# Reading an antibody interface with YagA

The surface this antibody Fv covers on the bacterial protein YagA is made of strands and the loops between them. It offers aromatic rings to pack against, acidic and basic side chains to pair with, and exposed backbone available for hydrogen bonds.

Target sequence: MAIQSLQFRNGSVSLGDVFVSSWGYEQTNTYFYQVIALRGKKTAVLRRIAAQQVKADSAMSGELKPVLNDFKGEPVTRRICENHEHPSVSIDEYEQAYKTDPNESHFYSTGADRLLRPARGV

Starting design: VH: QVQLVQSGAEVKKPGASVKVSCKASGYDLDNDWFHWVRQAPGQGLEWMGRILYNDGETKYAPRLQDRVTMTRDTSTSTVYMELSSLRSEDTAVYYCARLNPGEPDYWGQGTTVTVSS VL: DVVMTQSPLSLPVTLGQPASISCKSSQSLVDEDGNTRLNWFQQRPGQSPRRLIYWASKRDSGVPDRFSGSGSGTDFTLKISRVEAEDVGVYYCMQFVQHPYTFGQGTRLEIK

The two are predicted to dock like this:
Amino acid sequence: MAIQSLQFRNGSVSLGDVFVSSWGYEQTNTYFYQVIALRGKKTAVLRRIAAQQVKADSAMSGELKPVLNDFKGEPVTRRICENHEHPSVSIDEYEQAYKTDPNESHFYSTGADRLLRPARGV
Amino acid sequence: QVQLVQSGAEVKKPGASVKVSCKASGYDLDNDWFHWVRQAPGQGLEWMGRILYNDGETKYAPRLQDRVTMTRDTSTSTVYMELSSLRSEDTAVYYCARLNPGEPDYWGQGTTVTVSS
Amino acid sequence: DVVMTQSPLSLPVTLGQPASISCKSSQSLVDEDGNTRLNWFQQRPGQSPRRLIYWASKRDSGVPDRFSGSGSGTDFTLKISRVEAEDVGVYYCMQFVQHPYTFGQGTRLEIK
């Protein structure tokens, strides 16, 4: 029996939900992850997904939206944190991702070709 | 106020084990990574490993991997470092630390472990 | 392991004068996204370490602006524009590009 949704005090997490991270020091890296499985009471399996540029503010900056089901990289398994405004996970020590509306756009700042189609860096 | 408070000093014989605790207070620990760093007398800093508090994922320095275990207890907001098969060269001050970039760092006060015959 | 080499190991400085500490890594500290994964720490006598700089150049909150970090690739510098008495201690660079994380040997800053 596949788990379809988990409830937390800061929101629900369902299969197919999107998480976004924003991090970096001289640039803003914006990565999207999609929930591909839920396990137990508090755990999600996520995979990175592609991003699509939806607005260019300059040659090196703009806004991104997730491209659902366009998976990149290997899955990660994480326990959902429920102590912030939205359900979140720690992808790595320097990268936290939080649940977002897949139709919301998110800022980035770096070279455009690395962000629109990360096939070169995936 | 955020604090990391470590357990007290320990004196051990070679071959014994030591377990140092690091209790966090003043905020929720979710998504926090905790590092253990030690410093032998008169020497520099050595990274021992890290643990993700939320799910207990660990990564250890390879030269300590067979002897170190890091755990956490979510009911007490505490992380632990256990070092087994102690040797005289393990005499050091052991620190726990939270080092997330873009956020304040926090360090425990250090725990002196002395290994002597 | 990535070897971190600091120089000088001992640095006597006159109060109010600048200080510069070098850190060199045995391999690049730049990650796949272009971030430089280097921290600088200060350890005052008898105290726990304190982070001053992360991502090679970003000052932590509450760190005085007389501290600055620079460099990329394998060569890094921590500068103190005007040394004050409270700056006495040992300074360490640390790489976090790959496990195990490694520190430099430390640079002891003293007032002469």

Numbering is sequential along each chain and follows no antibody convention. At the start, the heavy chain meets target R78, R79, N83, S90, D92 and E93, while the light chain covers the aromatic target residues W23, Y25 and Y31. Both chains touch target Y94.

All structures here, and all verdicts on whether binding rises, falls or holds, are computed rather than measured. Each design is made from the running best and compared with it.

## 1. Light-chain S57I

Does the light-chain S57I design hold on to the target more tightly?

Result: Seemingly not; its predicted grip stays similar.

In CDR-L2, the serine only grazes target Y25, whereas isoleucine rests against target Y25 and E26. The added contact brings no evident benefit, so serine stays.

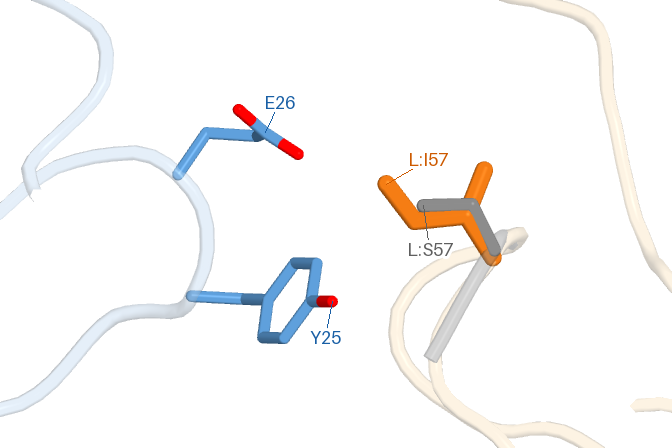
Light-chain S57I beside target Y25 and E26, with the old side chain gray, the new one orange and target residues blue. The close-ups each come from a single predicted structure, whose polar contacts are dashed; the text counts only contacts that most of the models share.

## 2. Light-chain W55I

Would you say light-chain W55I binds more tightly or more loosely than the running best?

Result: More loosely, by prediction.

This CDR-L2 tryptophan lies against target W23, Y25 and Y94. Isoleucine keeps only Y25, which light-chain Y54 now also touches, and heavy-chain D30 loses its hydrogen bond to target N83. A small branched side chain probably cannot span the aromatic patch as the broad indole ring does. Tryptophan stays.

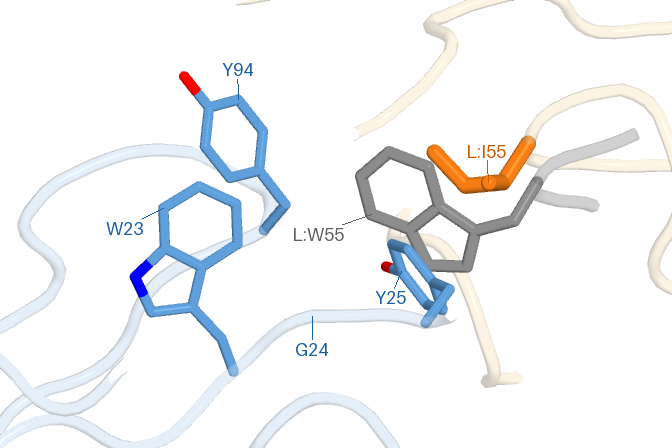
Light-chain W55I with target W23, G24, Y25 and Y94.

## 3. Heavy-chain D28T/W33F

How does heavy-chain D28T/W33F change affinity for the target?

Result: It probably lowers it, according to the calculation.

Both mutations sit in CDR-H1. Position 28 just brushes target N83 either way. Phenylalanine at 33 still lies against target D92 and E93, but it lacks a ring NH and loses tryptophan's hydrogen bond to target S90.

Heavy-chain H35 also loses its hydrogen bond to target E93, and heavy-chain R50 its salt bridge to target D92, though hydrogen bonds form elsewhere. W33F looks the likelier cause, but neither mutation is tested alone, and both are dropped.

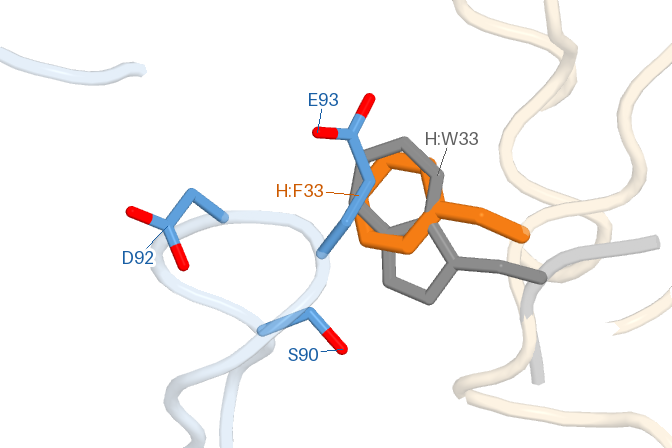
Heavy-chain W33F with target S90, D92 and E93.

## 4. Heavy-chain D55N

Should we expect heavy-chain D55N to boost binding?

Result: No, expect little change.

The CDR-H2 aspartate skims target T77, R78 and R79. Asparagine, whose amide can donate a hydrogen bond, engages the backbone of T77. Heavy-chain D30 trades its bond to target N83 for a salt bridge with target R79, and the heavy-chain N31 backbone bonds to target S90. These shifts seem to balance out, and aspartate remains.

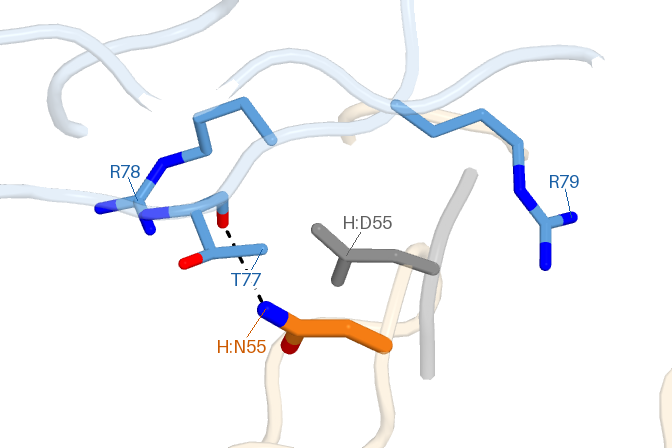
Heavy-chain D55N with target T77, R78 and R79.

## 5. Light-chain K58M

Does light-chain K58M give a firmer hold on the target?

Result: Seemingly not; the modelled hold is much the same.

Lysine and methionine both lean on target Y25 from CDR-L2. This suggests that the contact depends on a long nonpolar stretch of side chain more than on charge. Lysine is retained.

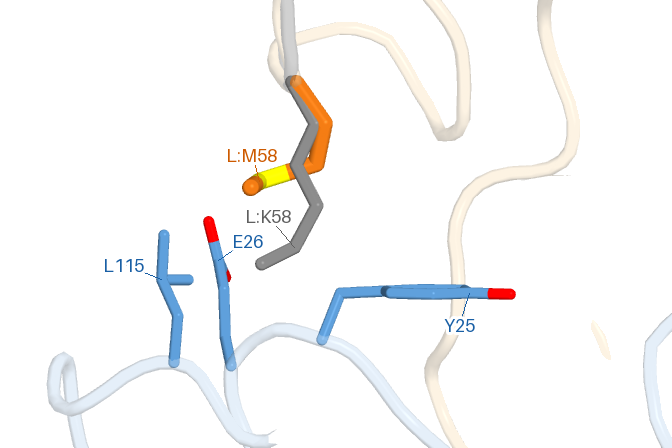
Light-chain K58M with target Y25, E26 and L115, the old binder overlaid on the new pose.

## 6. Heavy-chain E103L

Can you tell whether heavy-chain E103L binds more tightly or more loosely than the running best?

Result: Neither; it is predicted to bind about as well.

Neither residue at this CDR-H3 position makes lasting contact with the target. Removing the negative charge has no clear effect, even though the heavy-chain N54 backbone loses a hydrogen bond to target R79. The mutation is set aside.

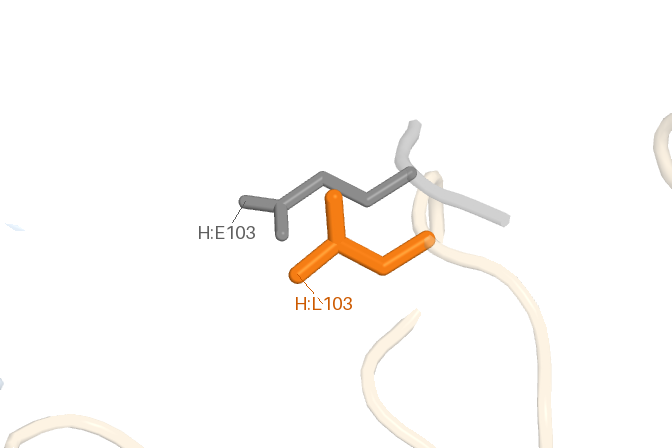
Heavy-chain E103L, with no target residue near enough to draw.

## 7. Heavy-chain N31M/light-chain D33N

What does heavy-chain N31M/light-chain D33N do to affinity?

Result: It raises the predicted affinity.

In CDR-H1, asparagine 31 rests on target S90. Methionine, longer, flexible and nonpolar, spreads across target C81, H84, S88, V89, S90 and Q96.

In CDR-L1, the new asparagine 33 preserves the aspartate's packing on target W23 and hydrogen bonds to target Q27 and Y31, while some packing shifts from target Y31 to N29. The methionine makes the larger structural difference, but this design alone cannot divide the credit. Both mutations enter the running best.

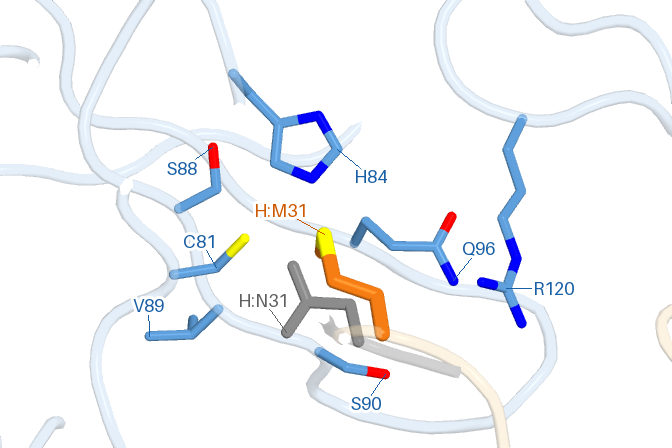
Heavy-chain N31M with target C81, H84, S88, V89, S90 and Q96.

## 8. Heavy-chain N54H

Is heavy-chain N54H likely to boost binding?

Result: No, expect a decline.

The CDR-H2 asparagine touches target R79 and hydrogen-bonds to its backbone. Histidine keeps this, bonds to the target I80 backbone too, and packs against target I80 and C81. Light-chain E32 also gains a hydrogen bond to target Y31 and a salt bridge with target R48. These richer contacts do not explain the decline. Asparagine stays.

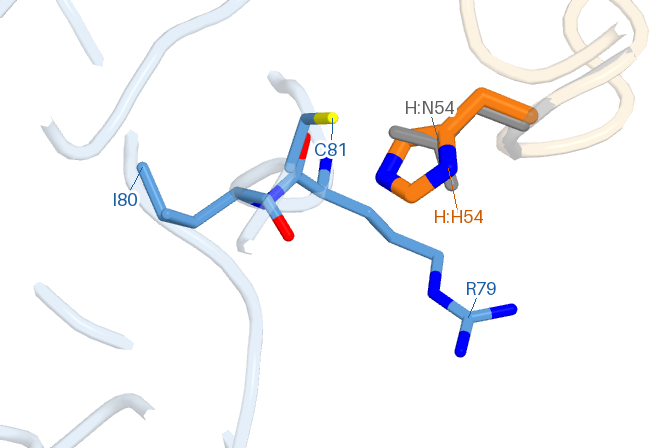
Heavy-chain N54H with target R79, I80 and C81.

## 9. Heavy-chain E103K

Does the heavy-chain E103K design grip the target more tightly?

Result: Seemingly yes; the computed grip tightens.

Like glutamate, lysine makes no persistent target contact, but nearby in CDR-H3, heavy-chain N100 now packs against target E93 and hydrogen-bonds to its backbone. Since leucine changed little here, removing the acid seems insufficient. A positive charge may suit the acidic target D92 and E93 from a distance, or may reposition the loop. E103K is carried forward.

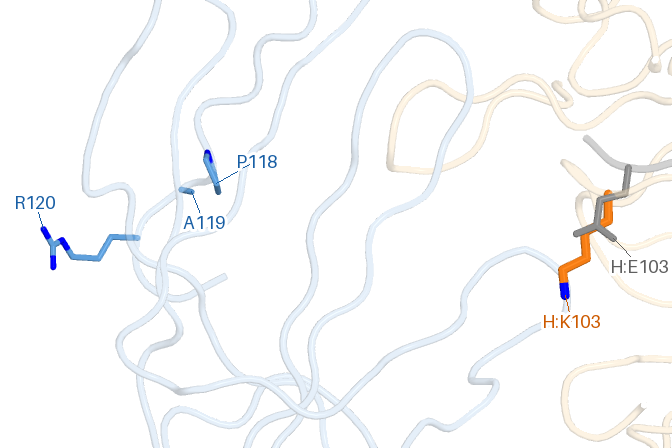
Heavy-chain E103K with target P118, A119 and R120.

## 10. Heavy-chain N54D

Would you judge heavy-chain N54D a tighter or a looser binder than the running best?

Result: Looser, the prediction says.

Aspartate loses asparagine's hydrogen bond to the target R79 backbone and hardly reaches that residue. Neighbouring heavy-chain D55 lets go of target R78 and R79, and heavy-chain M31 of target H84, although the light chain gains contacts.

Aspartate cannot donate a side-chain hydrogen bond and may repel the adjacent acid. With histidine also faring worse, the site seems to prefer a small neutral amide, so asparagine remains.

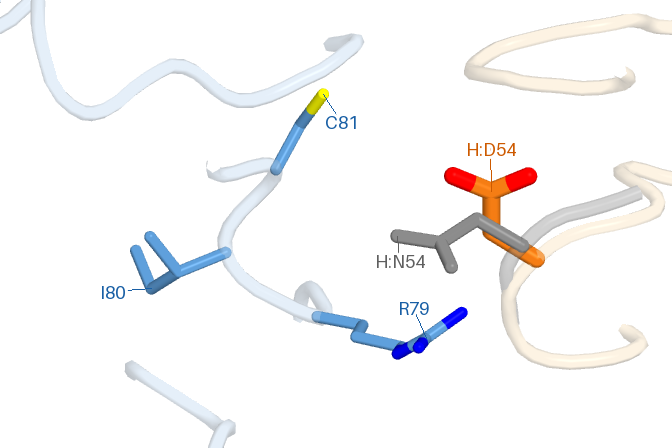
Heavy-chain N54D with target R79, I80 and C81.

## 11. Light-chain V97I

How does light-chain V97I affect affinity?

Result: It probably leaves it unchanged, as modelled.

Neither valine nor isoleucine at this CDR-L3 position stays in touch with the target, so the extra carbon presumably has nothing to engage. Valine is kept.

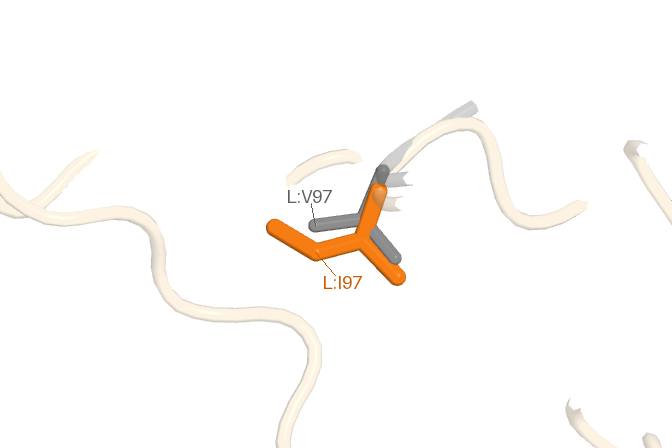
Light-chain V97I, with no target residue close enough to show.

## 12. Heavy-chain N100Y

Should we expect stronger binding from heavy-chain N100Y?

Result: No, expect it to weaken.

Tyrosine in CDR-H3 still lies against target E93, but exchanges asparagine's hydrogen bond to that residue's backbone for one to target Q96. Heavy-chain H35 gains packing on target E93 as heavy-chain P101 loses it, and heavy-chain D30 and D55 lose contacts with target H84 and R78, respectively. The bulky ring may disturb the surrounding fit. The running best keeps asparagine.

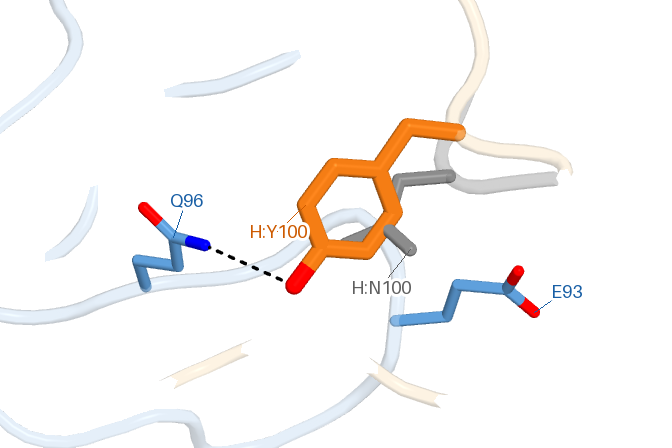
Heavy-chain N100Y with target E93 and Q96.

## 13. Heavy-chain D30V/light-chain R37L

Does heavy-chain D30V/light-chain R37L hold the target more tightly?

Result: Seemingly not; its predicted grip loosens greatly.

In CDR-H1, valine keeps aspartate's packing against target C81 but loses the hydrogen bond to target H84. In CDR-L1, leucine likewise keeps arginine's packing against target Y94 but loses the hydrogen bond to it. Heavy-chain N100 also stops packing on target E93, while some packing appears elsewhere.

Each mutation leaves a polar target group without its partner, which plausibly explains the large drop, though their shares cannot be separated. Neither is kept.

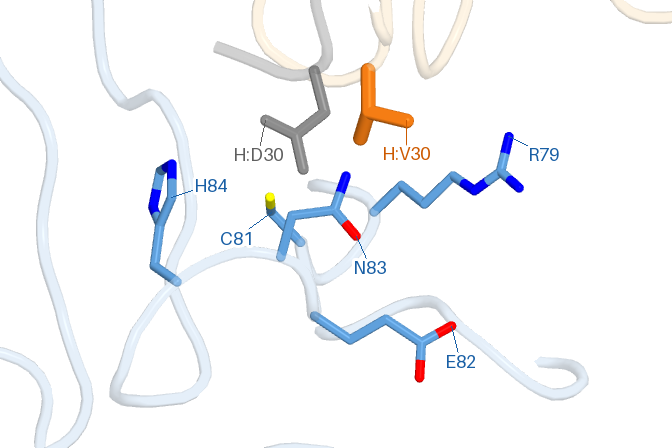
Heavy-chain D30V with target R79, C81, E82, N83 and H84.

## 14. Light-chain W55L

Could you say whether light-chain W55L binds more tightly or more loosely than the running best?

Result: More loosely, as computed.

In the running best, this tryptophan lies against target Y25 and Y94. Leucine reaches only Y25, and a new salt bridge between light-chain K58 and target E26 apparently fails to compensate. As with isoleucine, the likely cost is losing a ring wide enough to link the target's tyrosines. Tryptophan stays.

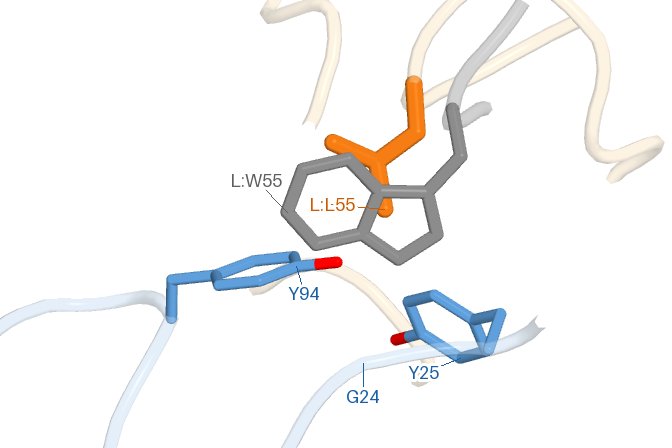
Light-chain W55L with target G24, Y25 and Y94.

## 15. Light-chain N33D

How does the reversion light-chain N33D change affinity?

Result: Predicted affinity stays about the same.

Both residues touch target W23 and hydrogen-bond to target Y31 and, through their own backbone, target Q27. Aspartate shifts some packing from target N29 back to Y31. This CDR-L1 site seems indifferent to the charge, which points to heavy-chain N31M as the useful mutation in design 7. Asparagine remains in place.

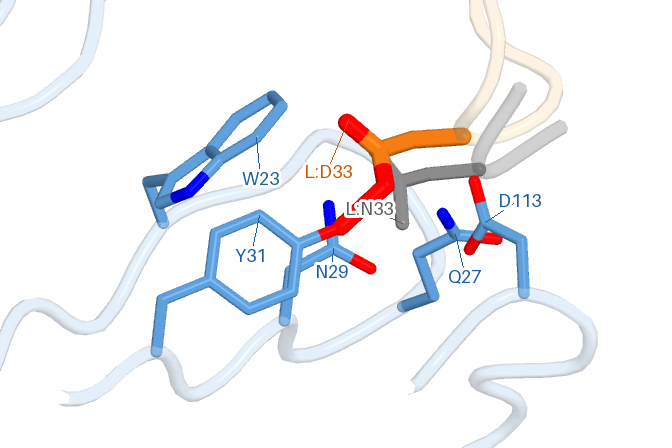
Light-chain N33D with target W23, Q27, N29 and Y31.

## 16. Heavy-chain M31N

Should we expect the reversion heavy-chain M31N to boost binding?

Result: No, a decline is expected.

Asparagine hydrogen-bonds to target S88 and Q96, but methionine's broad packing shrinks to target C81 and S90. Heavy-chain D30 also loses its bond to target H84, and heavy-chain N100 its packing on target E93. Tested alone, methionine earns its place, probably because filling this patch matters more than pairing with its polar groups. It stays.

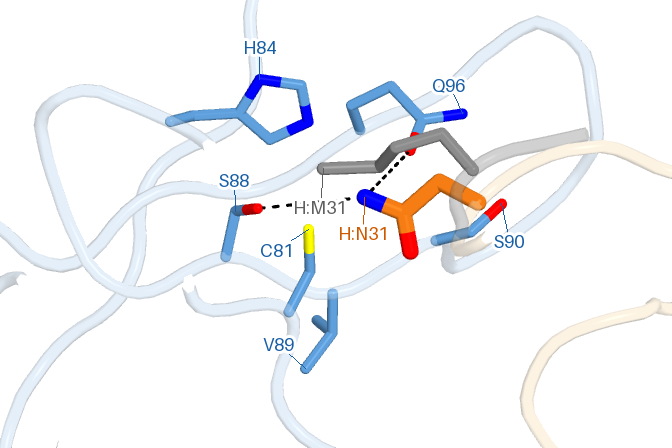
Heavy-chain M31N with target C81, H84, S88, V89, S90 and Q96.

## 17. Light-chain F96W

Does the light-chain F96W design hold on more tightly?

Result: Seemingly yes; its modelled hold is firmer.

Phenylalanine in CDR-L3 has no consistent contact with the target, whereas tryptophan reaches target Y94. The larger ring probably fills space beside a tyrosine already met by light-chain R37 and W55 and heavy-chain P101. F96W joins the running best.

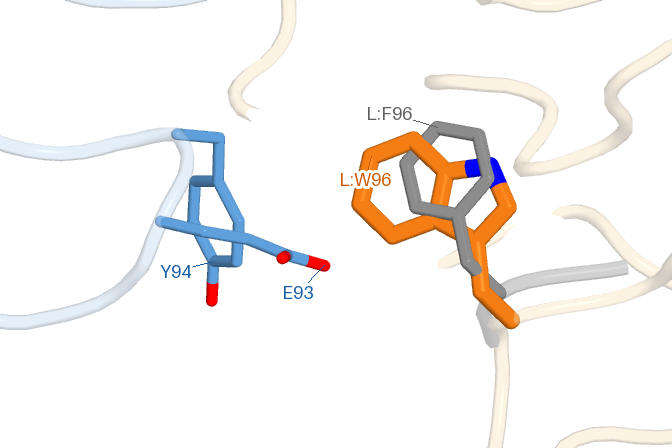
Light-chain F96W with target E93 and Y94.

## What YagA wants from a binder

The best design overall is design 17, which carries heavy-chain N31M/E103K and light-chain D33N/F96W. It is predicted to bind far better than the start, and its interface is modelled with confidence.

Final design: VH: QVQLVQSGAEVKKPGASVKVSCKASGYDLDMDWFHWVRQAPGQGLEWMGRILYNDGETKYAPRLQDRVTMTRDTSTSTVYMELSSLRSEDTAVYYCARLNPGKPDYWGQGTTVTVSS VL: DVVMTQSPLSLPVTLGQPASISCKSSQSLVDENGNTRLNWFQQRPGQSPRRLIYWASKRDSGVPDRFSGSGSGTDFTLKISRVEAEDVGVYYCMQWVQHPYTFGQGTRLEIK

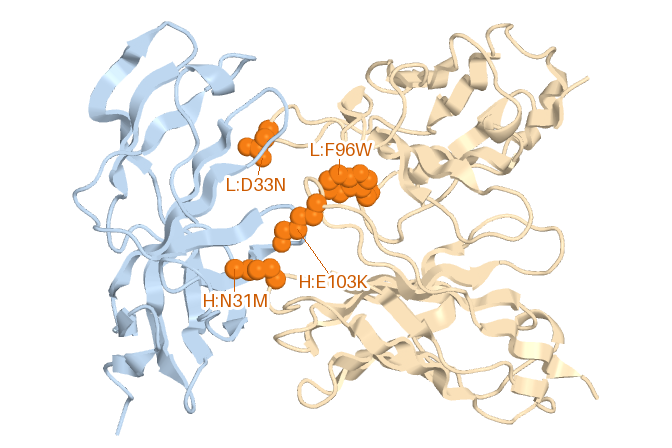
The whole final complex, with the target pale blue, the binder pale orange and side chains that differ from the start as orange spheres.

On the light chain, the predictions favor large aromatic rings around target Y94: tryptophan at 55, which also reaches target Y25, and tryptophan at 96. Light-chain positions 33, 57, 58 and 97 tolerate the alternatives tried without benefiting from them.

On the heavy chain, they favor a long nonpolar methionine at 31 over the patch around target V89, and small amides at 54 and 100 to bond with the backbone of target R79 and E93. Lysine is preferred at heavy-chain 103, apparently for an indirect effect.

They also favor preserving the polar network, in which heavy-chain W33, H35 and R50 meet target S90, D92 and E93, heavy-chain D30 meets target H84, and light-chain R37 meets target Y94. The evidence here comes from contacts and paired mutations, so individual contributions are uncertain.

The predictions argue against shrinking light-chain W55 to an aliphatic residue, putting a ring at heavy-chain 54 or 100 or an acid at heavy-chain 54, and stripping hydrogen-bonding groups from that network. Extra contacts alone are an unreliable guide: the favored designs broaden their packing while keeping the target's polar groups paired.